# A nanobody against the Tensin-4 SH2 domain: design review

This site on the SH2 domain of human Tensin-4 mixes hydrophobic side chains with charged groups and exposed backbone. A binder has to cover the nonpolar surface while compensating for the water it strips from the polar groups alongside.

Target sequence: WFKPNITREQAIELLRKEEPGAFVIRDSSSYRGSFGLALKVQEVPASAQSRPGEDSNDLIRHFLIESSAKGVHLKGADEEPYFGSLSAFVCQHSIMALALPCKLTIPQ

Starting nanobody: EVQLVESGGGLVKPGGSLRLSCAASGFTVSNYATAWFRQAPGKEREFVSAISYYGYTKYADSVKGRFTISRDNAKNSLYLQMNSLRAEDTAVYYCARSDWDNVGESESEYDYWGQGTLVTVSS

Folding the sequences together gives this model.
């Protein structure tokens, strides 16, 4: 699930035909010490939908994950814990969604 | 091209109300996390309110109960209803959009900004 060198668009393409819960984590070159989480969700509110198309990028959501001396943390989620590693973050979010819109599905 | 254009600012007496508008173009406003910030003269830009793609809202403590963030998909616009205005609410108000779904209070989390609209609360 860790693909540090891919772009946002490449992450979208990887997840376009995947099932809900599929995800990928990349480096965020725009934000030092941050990762980008791309996550396929089952649905978004009708108001949040873009124009109709064959494939919908609306189901692929993007979250910043901070990495600092305190640990790994979902940015802006004050109620979420700091994790000791990205693997620990992924493991916990595969068991409970917490502040994410759905659980992460760990690839086999 | 992504654009955000604020309007509705003006002069209002303490206790009054104003509604700010932010017209979005180049994107669907409800598909993104969007926010209002404000900057008083000589101060740093500060968080006012944000709304996520799924409708979750956040407010700065100083505006809770007085300000309401909302969107109108038909007009592709973000709004800030400001009630019970005080002199300390005097600022230039900016709307912003993030490329990320995090509903954060830091201006560094927002990637696109409008030009601002001035709100003056004075007797």
């Amino acid at each position: 699930w860790f693909k540090p060198n891919i772009t946002r668009e490449q992450a979208i393409e990887l997840l376009r035909k995947e099932e809900p819960g599929a995800f990928v984590i990349r480096d965020s070159s725009s934000y030092r010490g941050s990762f980008g989480l791309a996550l396929k969700v089952q649905e978004v509110p009708a108001s949040a939908q873009s124009r109709p198309g064959e494939d919908s990028n609306d189901l692929i959501r993007h979250f910043l994950i901070e990495s600092s001396a305190k640990g790994v943390h979902l940015k802006g989620a004050d109620e979420e814990p700091y994790f000791g590693s990205l693997s620990a973050f992924v493991c916990q979010h595969s068991i409970m969604a917490l502040a994410l819109p759905c659980k992460l599905t760990i690839p086999q | 091209e992504v654009q955000l254009v604020e309007s509705g600012g003006g002069l209002v007496k303490p206790g009054g109300s104003l509604r700010l508008s932010c017209a979005a173009s180049g994107f669907t406003v409800s598909n993104y996390a969007t926010a209002w910030f404000r900057q008083a003269p000589g101060k740093e830009r500060e968080f006012v309110s944000a709304i996520s793609y799924y409708g979750y809202t956040k407010y700065a403590d100083s505006v809770k109960g007085r300000f309401t963030i909302s969107r109108d998909n038909a007009k592709n616009s973000l709004y800030l209803q400001m009630n019970s205005l005080r002199a300390e609410d005097t600022a230039v108000y900016y709307c912003a959009r993030s490329d990320w779904d995090n509903v954060g209070e830091s201006e560094s989390e927002y990637d696109y900004w409008g030009q601002g609209t001035l709100v003056t609360v004075s007797s």

The structures and all effects on binding come from a predictive model's assessment of the interface; none is measured. Numbering is sequential along each chain and follows no antibody scheme. Each variant is built on, and compared with, the best design so far, called the reference.

At the start, the binder's CDR1 and CDR2 lie against target V44 to S50, D58 and R61. CDR3 runs along the target strand from R61 to L64 and reaches the loop carrying K75.

## CDR1 and the edge of the target strand

Our model suggests that the binder mutation N31L hinders recognition of the target. In CDR1, N31 hydrogen-bonds to target S50, D58 and R61. Leucine keeps the backbone bond to R61 and rests against target V44, A48 and D58, but its side chain cannot form hydrogen bonds. The added packing apparently does not repay that loss.

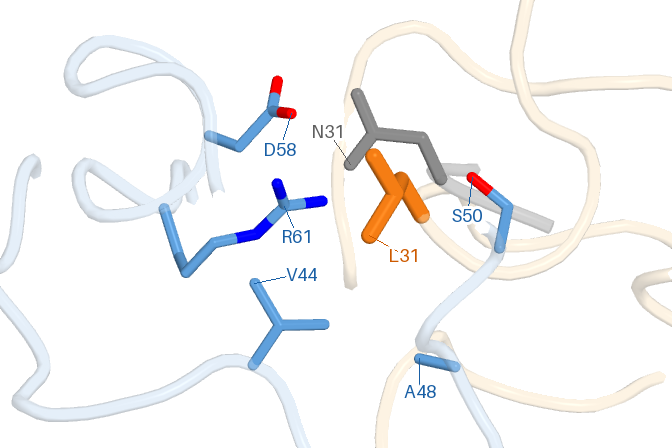
Binder N31L beside target V44, A48, S50, D58 and R61, with the old side chain gray, the new one orange and target residues blue. Throughout, dashed lines are the polar contacts of just the one model drawn; the text goes by what most predictions agree on, which may be fewer bonds.

Modeling suggests that, with N102D, the binder loses much of its affinity. In CDR3, N102 lies against target F63, L64 and K75 and hydrogen-bonds to the backbone of the last two. The model cannot place the aspartate reliably, so any explanation is tentative. Aspartate has nearly the same shape, but it lacks the amide's hydrogen-bond donor and carries a charge that is costly to bury.

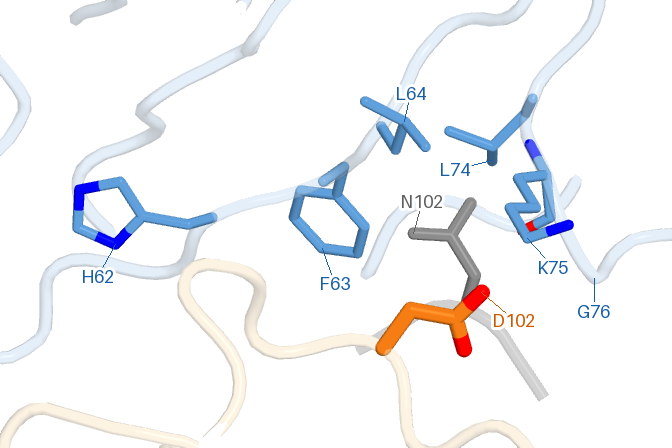
Binder N102D with target H62 to L64 and L74 to G76.

## The aromatic contacts of CDR2 and CDR3

Against the reference, still the starting design, Y53W with W100I is predicted to be far worse. In CDR2, W53 keeps the tyrosine's contacts and adds target V41 and P101. In CDR3, W100 spans target Y31, G36, H62, F63 and L64, whereas isoleucine reaches only L64. Binder hydrogen bonds to target R8 and Y31 also disappear. Losing the broad indole surface at 100 is a plausible cause, though this variant does not separate the mutations.

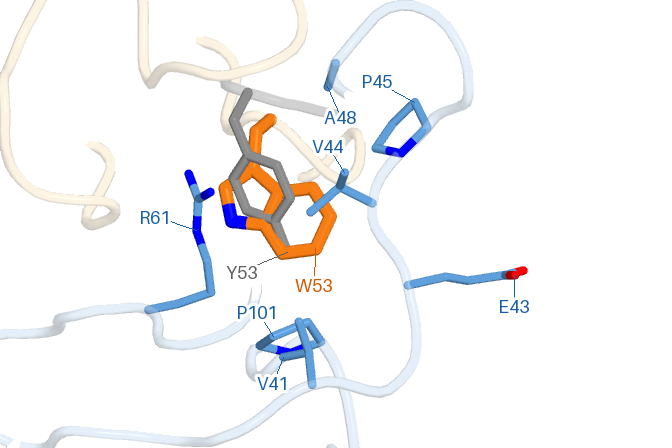
Binder Y53W among target V41, V44, P45, R61 and P101.

## CDR1 and CDR2 around target P45 to S50

Swap in S30G and A33T, and the design becomes a stronger predicted binder. Both lie in CDR1. S30 rests on target S47, while glycine only grazes S47 and A48; position 33 has no lasting target contact before or after. Elsewhere, binder Y53 gains target A48 and binder E109 forms a salt bridge with target K75, while contacts with target P45 and Y31 fade. The benefit may come indirectly through loop shape, and neither mutation can claim it alone. Both enter the reference.

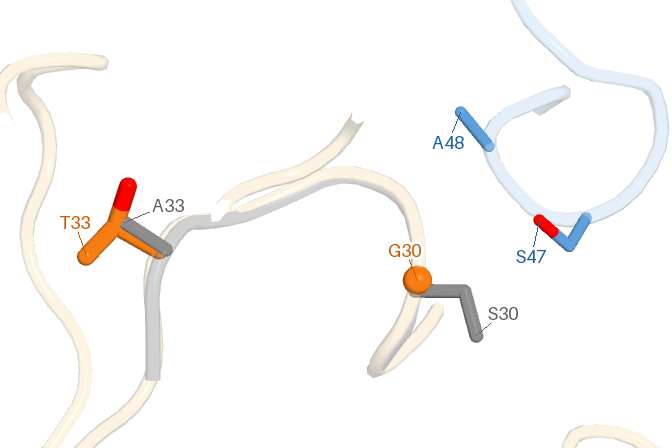
Binder S30G and A33T with target S47 and A48.

On this new reference, N31L is expected to be detrimental to binding. Leucine touches target A48, S50 and D58 but again gives up the asparagine's side-chain hydrogen bonds. Binder K58 and D101 also lose bonds to the target backbone. The repeated result suggests that leucine by itself is a poor trade for this polar network.

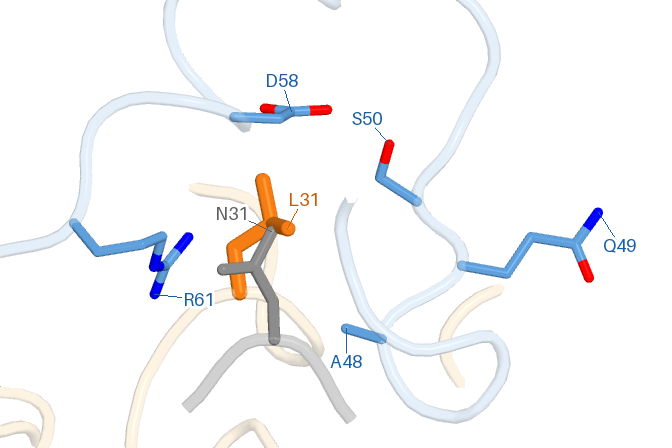
Binder N31L with target A48, Q49, S50, D58 and R61.

Our model suggests that N31P with Y54M leaves recognition about unchanged. Proline lies against target A48, Q49, S50 and D58 and preserves the backbone bond to R61. In CDR2, methionine settles on target P45, which Y54 only brushes. New packing may offset the lost hydrogen bonds, but the separate effects are unknown. Neither mutation is kept.

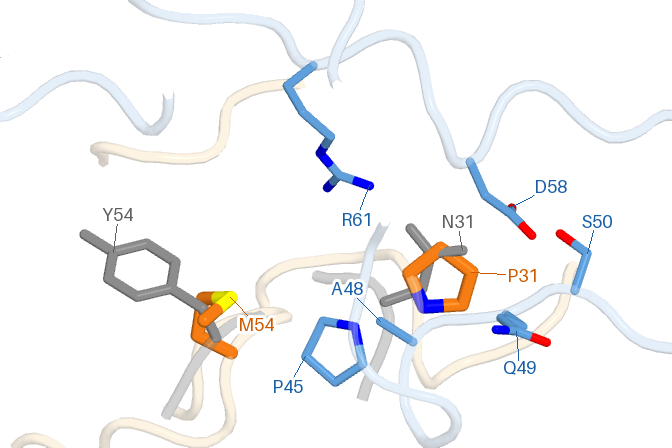
Binder N31P and Y54M with target P45, A48 to S50, D58 and R61.

Modeling suggests that Y53F costs the binder affinity. The ring stays on target P45, A48 and R61 but leaves V44, and binder N31, K58 and N73 also lose contacts. The deleted hydroxyl has no evident hydrogen bond to the target, so the contacts do not fully explain its value. It may help position the ring or its loop.

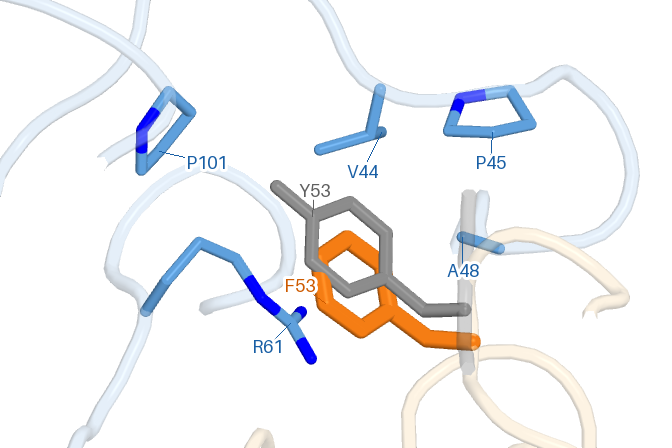
Binder Y53F among target V44, P45, A48, R61 and P101.

Compared with the reference, Y53W alone is computed to be worse. Tryptophan retains target V44, P45, A48 and R61 and adds P101, so no lost contact explains the result. With both phenylalanine and tryptophan falling short, an aromatic ring is evidently not the only requirement at binder position 53.

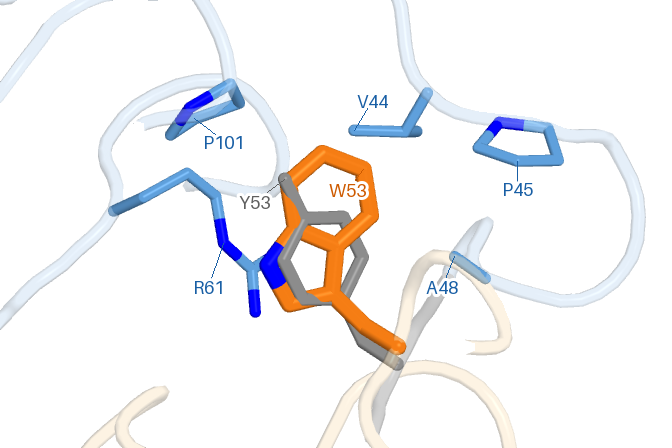
Binder Y53W among target V44, P45, A48, R61 and P101.

## CDR3 at the target's K75 loop, alongside CDR1

Put in N102L and the predicted binding becomes far weaker. Leucine touches target F63, L74 and G76, but loses the asparagine's packing on L64 and K75 and its hydrogen bonds to their backbone. Together with N102D, this suggests that the position needs a neutral amide to satisfy the target backbone, which a hydrocarbon of similar size cannot do.

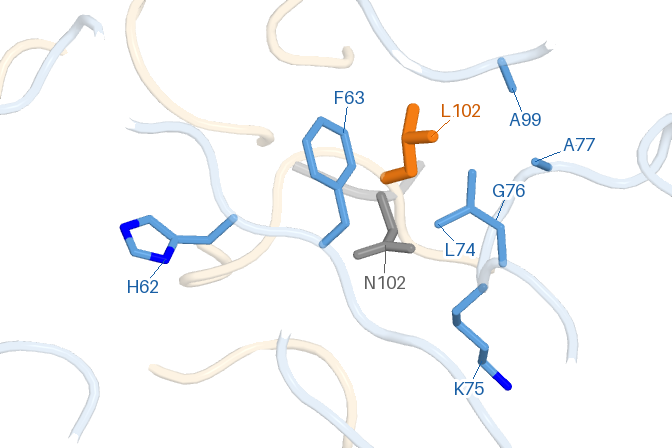
Binder N102L with target H62, F63, L74 to A77 and A99.

N31L combined with G104L is likely, by the model, to benefit binding. L31 again exchanges side-chain hydrogen bonds for packing, here on target V44, A48 and D58. In CDR3, G104 has no persistent contact, whereas leucine lies against target K75, whose long aliphatic stem can accept a hydrophobic partner. Binder Y54 also gains target F63 and a hydrogen bond to the backbone of target A99.

Because N31L alone is worse on this same reference, the gain points to G104L, at least in the presence of L31. Whether G104L would do better still with N31 is untested. Both mutations are carried forward.

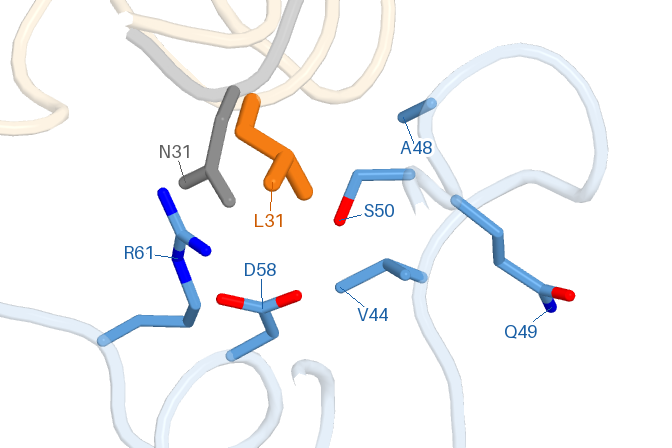
Binder N31L with target V44, A48 to S50, D58 and R61.

Our model suggests that L31F with N102M severely hinders recognition. Phenylalanine keeps target D58 and the backbone bond to R61 but loses V44 and A48. Methionine spreads over target F63 and L74 to A77 without the asparagine's hydrogen bonds. That fits the other replacements at binder position 102, although L31F may share the blame.

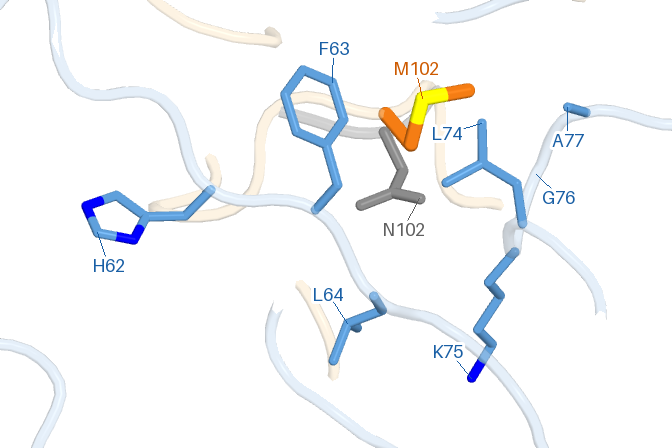
Binder N102M with target H62 to L64 and L74 to A77.

## CDR3 near target R8 and Y31

Modeling suggests that, with D99R and V103G, the binder's affinity drops sharply. Binder position 99 keeps its backbone hydrogen bond to target R8, but now brings a positive side chain near that arginine, and binder R97 also comes close to it. Glycine removes V103's light touch on target G76 and may loosen CDR3. Binder Y54 loses target F63 and A99 as well. Repulsion and flexibility are both plausible causes and cannot be separated here.

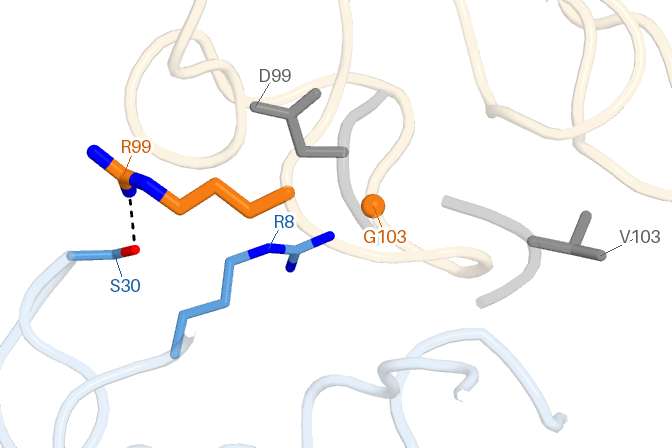
Binder D99R and V103G with target R8 and S30.

Set against the reference, S106D is predicted to be about equivalent. Neither serine nor aspartate at this CDR3 position holds a contact with the target, so the new charge probably stays in solvent. The reference keeps S106.

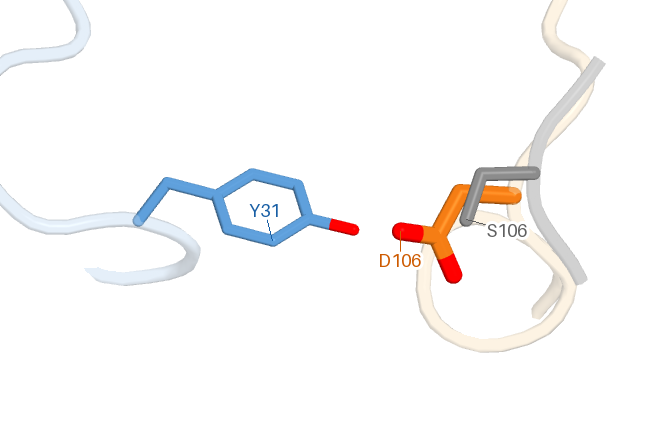
Binder S106D with target Y31.

## CDR2 and CDR3 around target P45, R61 and P101

Introduce Y54L and the design is modeled as a stronger binder. In the reference, Y54 contacts target F63 and P101 and hydrogen-bonds to the backbone of A99. Leucine gives up F63 and that bond to sit against target P45 and P101, while binder K58 gains packing on target G76. A compact aliphatic side chain may fit these proline rings better than tyrosine does. Y54L joins the reference.

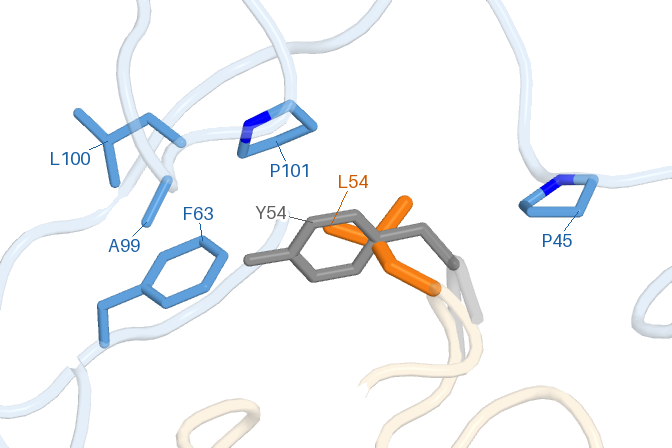
Binder Y54L with target P45, F63 and A99 to P101.

L54R with Y56R is expected to be roughly neutral for binding. R54 leaves target P45, keeps P101 and restores the hydrogen bond to the A99 backbone. Nearby in CDR2, Y56 only skims target L98 and A99, whereas R56 forms a salt bridge with target E79. The polar gains may just balance the lost packing and the cost of desolvating arginine. The reference is unchanged.

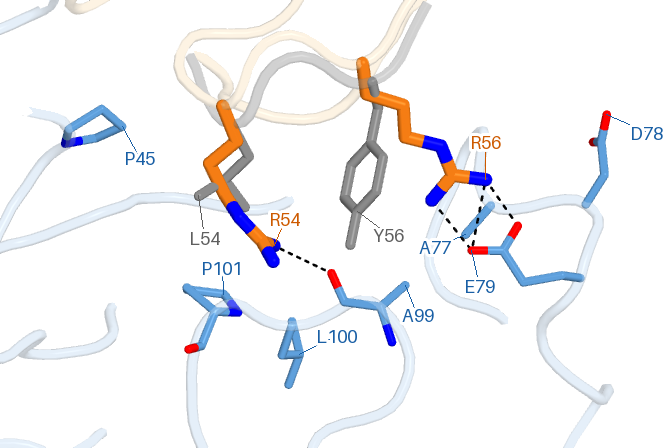
Binder L54R and Y56R with target P45, A77 to E79 and A99 to P101.

Our model suggests that Y53I with D101Q greatly impairs recognition. Isoleucine keeps target R61 but loses P45. In CDR3, glutamine preserves D101's hydrogen bonds to the backbone of target H62, yet loses its packing on H62 and F63 and its salt bridge with R61. Binder L31 also loses its backbone bond to target R61. Disruption around this arginine, where all three CDRs meet, is a reasonable explanation, though neither mutation is tested alone.

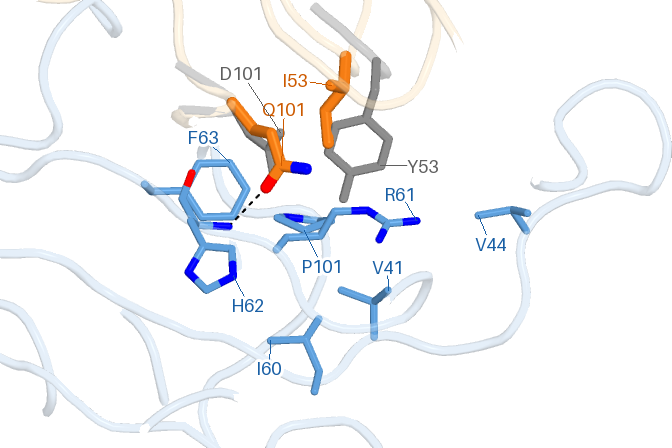
Binder D101Q and Y53I with target V41, V44, I60 to F63 and P101.

Modeling suggests that, with Y56R and V103L, the binder roughly retains its affinity. Where Y56 makes only glancing contact, R56 now rests on target A99 and hydrogen-bonds to its backbone. Leucine at 103, like valine, merely brushes target G76, and binder K58 loses its packing there. Both positions appear peripheral, and neither mutation is kept.

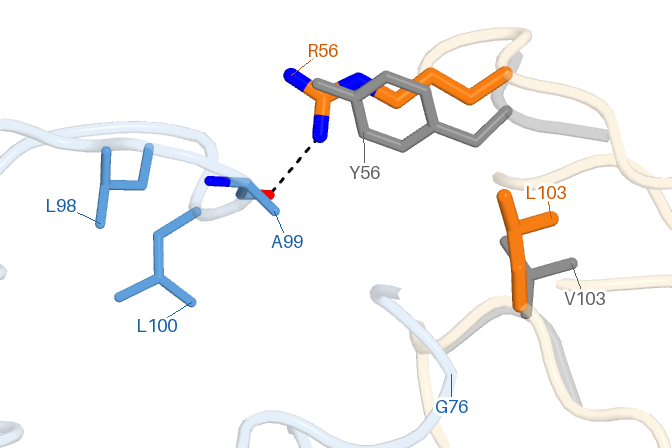
Binder Y56R and V103L with target G76 and L98 to A99 and L100.

## The whole interface

The best design carries S30G, N31L, A33T, Y54L and G104L. It is predicted to bind far better than the starting nanobody, and the model is confident in its interface.

Final sequence: EVQLVESGGGLVKPGGSLRLSCAASGFTVGLYTTAWFRQAPGKEREFVSAISYLGYTKYADSVKGRFTISRDNAKNSLYLQMNSLRAEDTAVYYCARSDWDNVLESESEYDYWGQGTLVTVSS

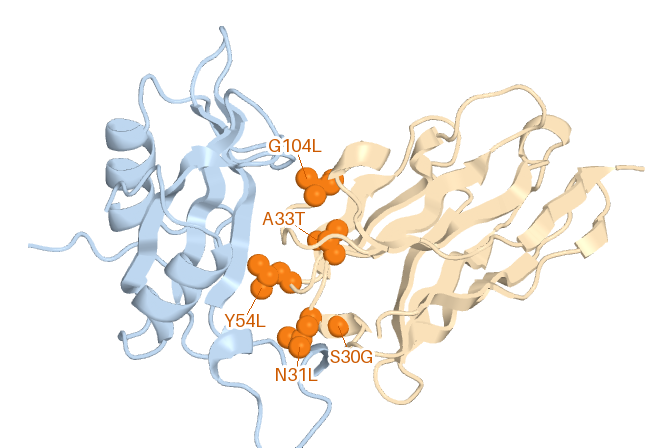
The final complex, with the target pale blue, the binder pale orange and side chains that differ from the start as orange spheres.

The predictions favor a binder whose CDR3 matches the target strand from R61 to L64 in both shape and polarity. That means a broad aromatic at binder position 100, an aspartate at 101 to pair with target R61, and an asparagine at 102 to bond to the backbone of target L64 and K75. The case for N102 is the firmest, since W100 and D101 are changed only alongside other mutations.

Around that core, they favor tyrosine at binder position 53, leucine at 54 against target P45 and P101, and leucine at 104 against target K75. In CDR1, G30 and T33 are favored as a pair. L31 is part of the best design but is unfavorable when introduced alone, so asparagine remains a reasonable choice there. Binder positions 56 and 106 appear tolerant of the charges tried.

The predictions argue against replacing the binder's N102 amide with a charged or hydrophobic group, and against exchanging Y53 for another aromatic. With less certainty, they also argue against shrinking W100, neutralizing D101, or bringing positive charge toward target R8 while trimming binder V103 to glycine.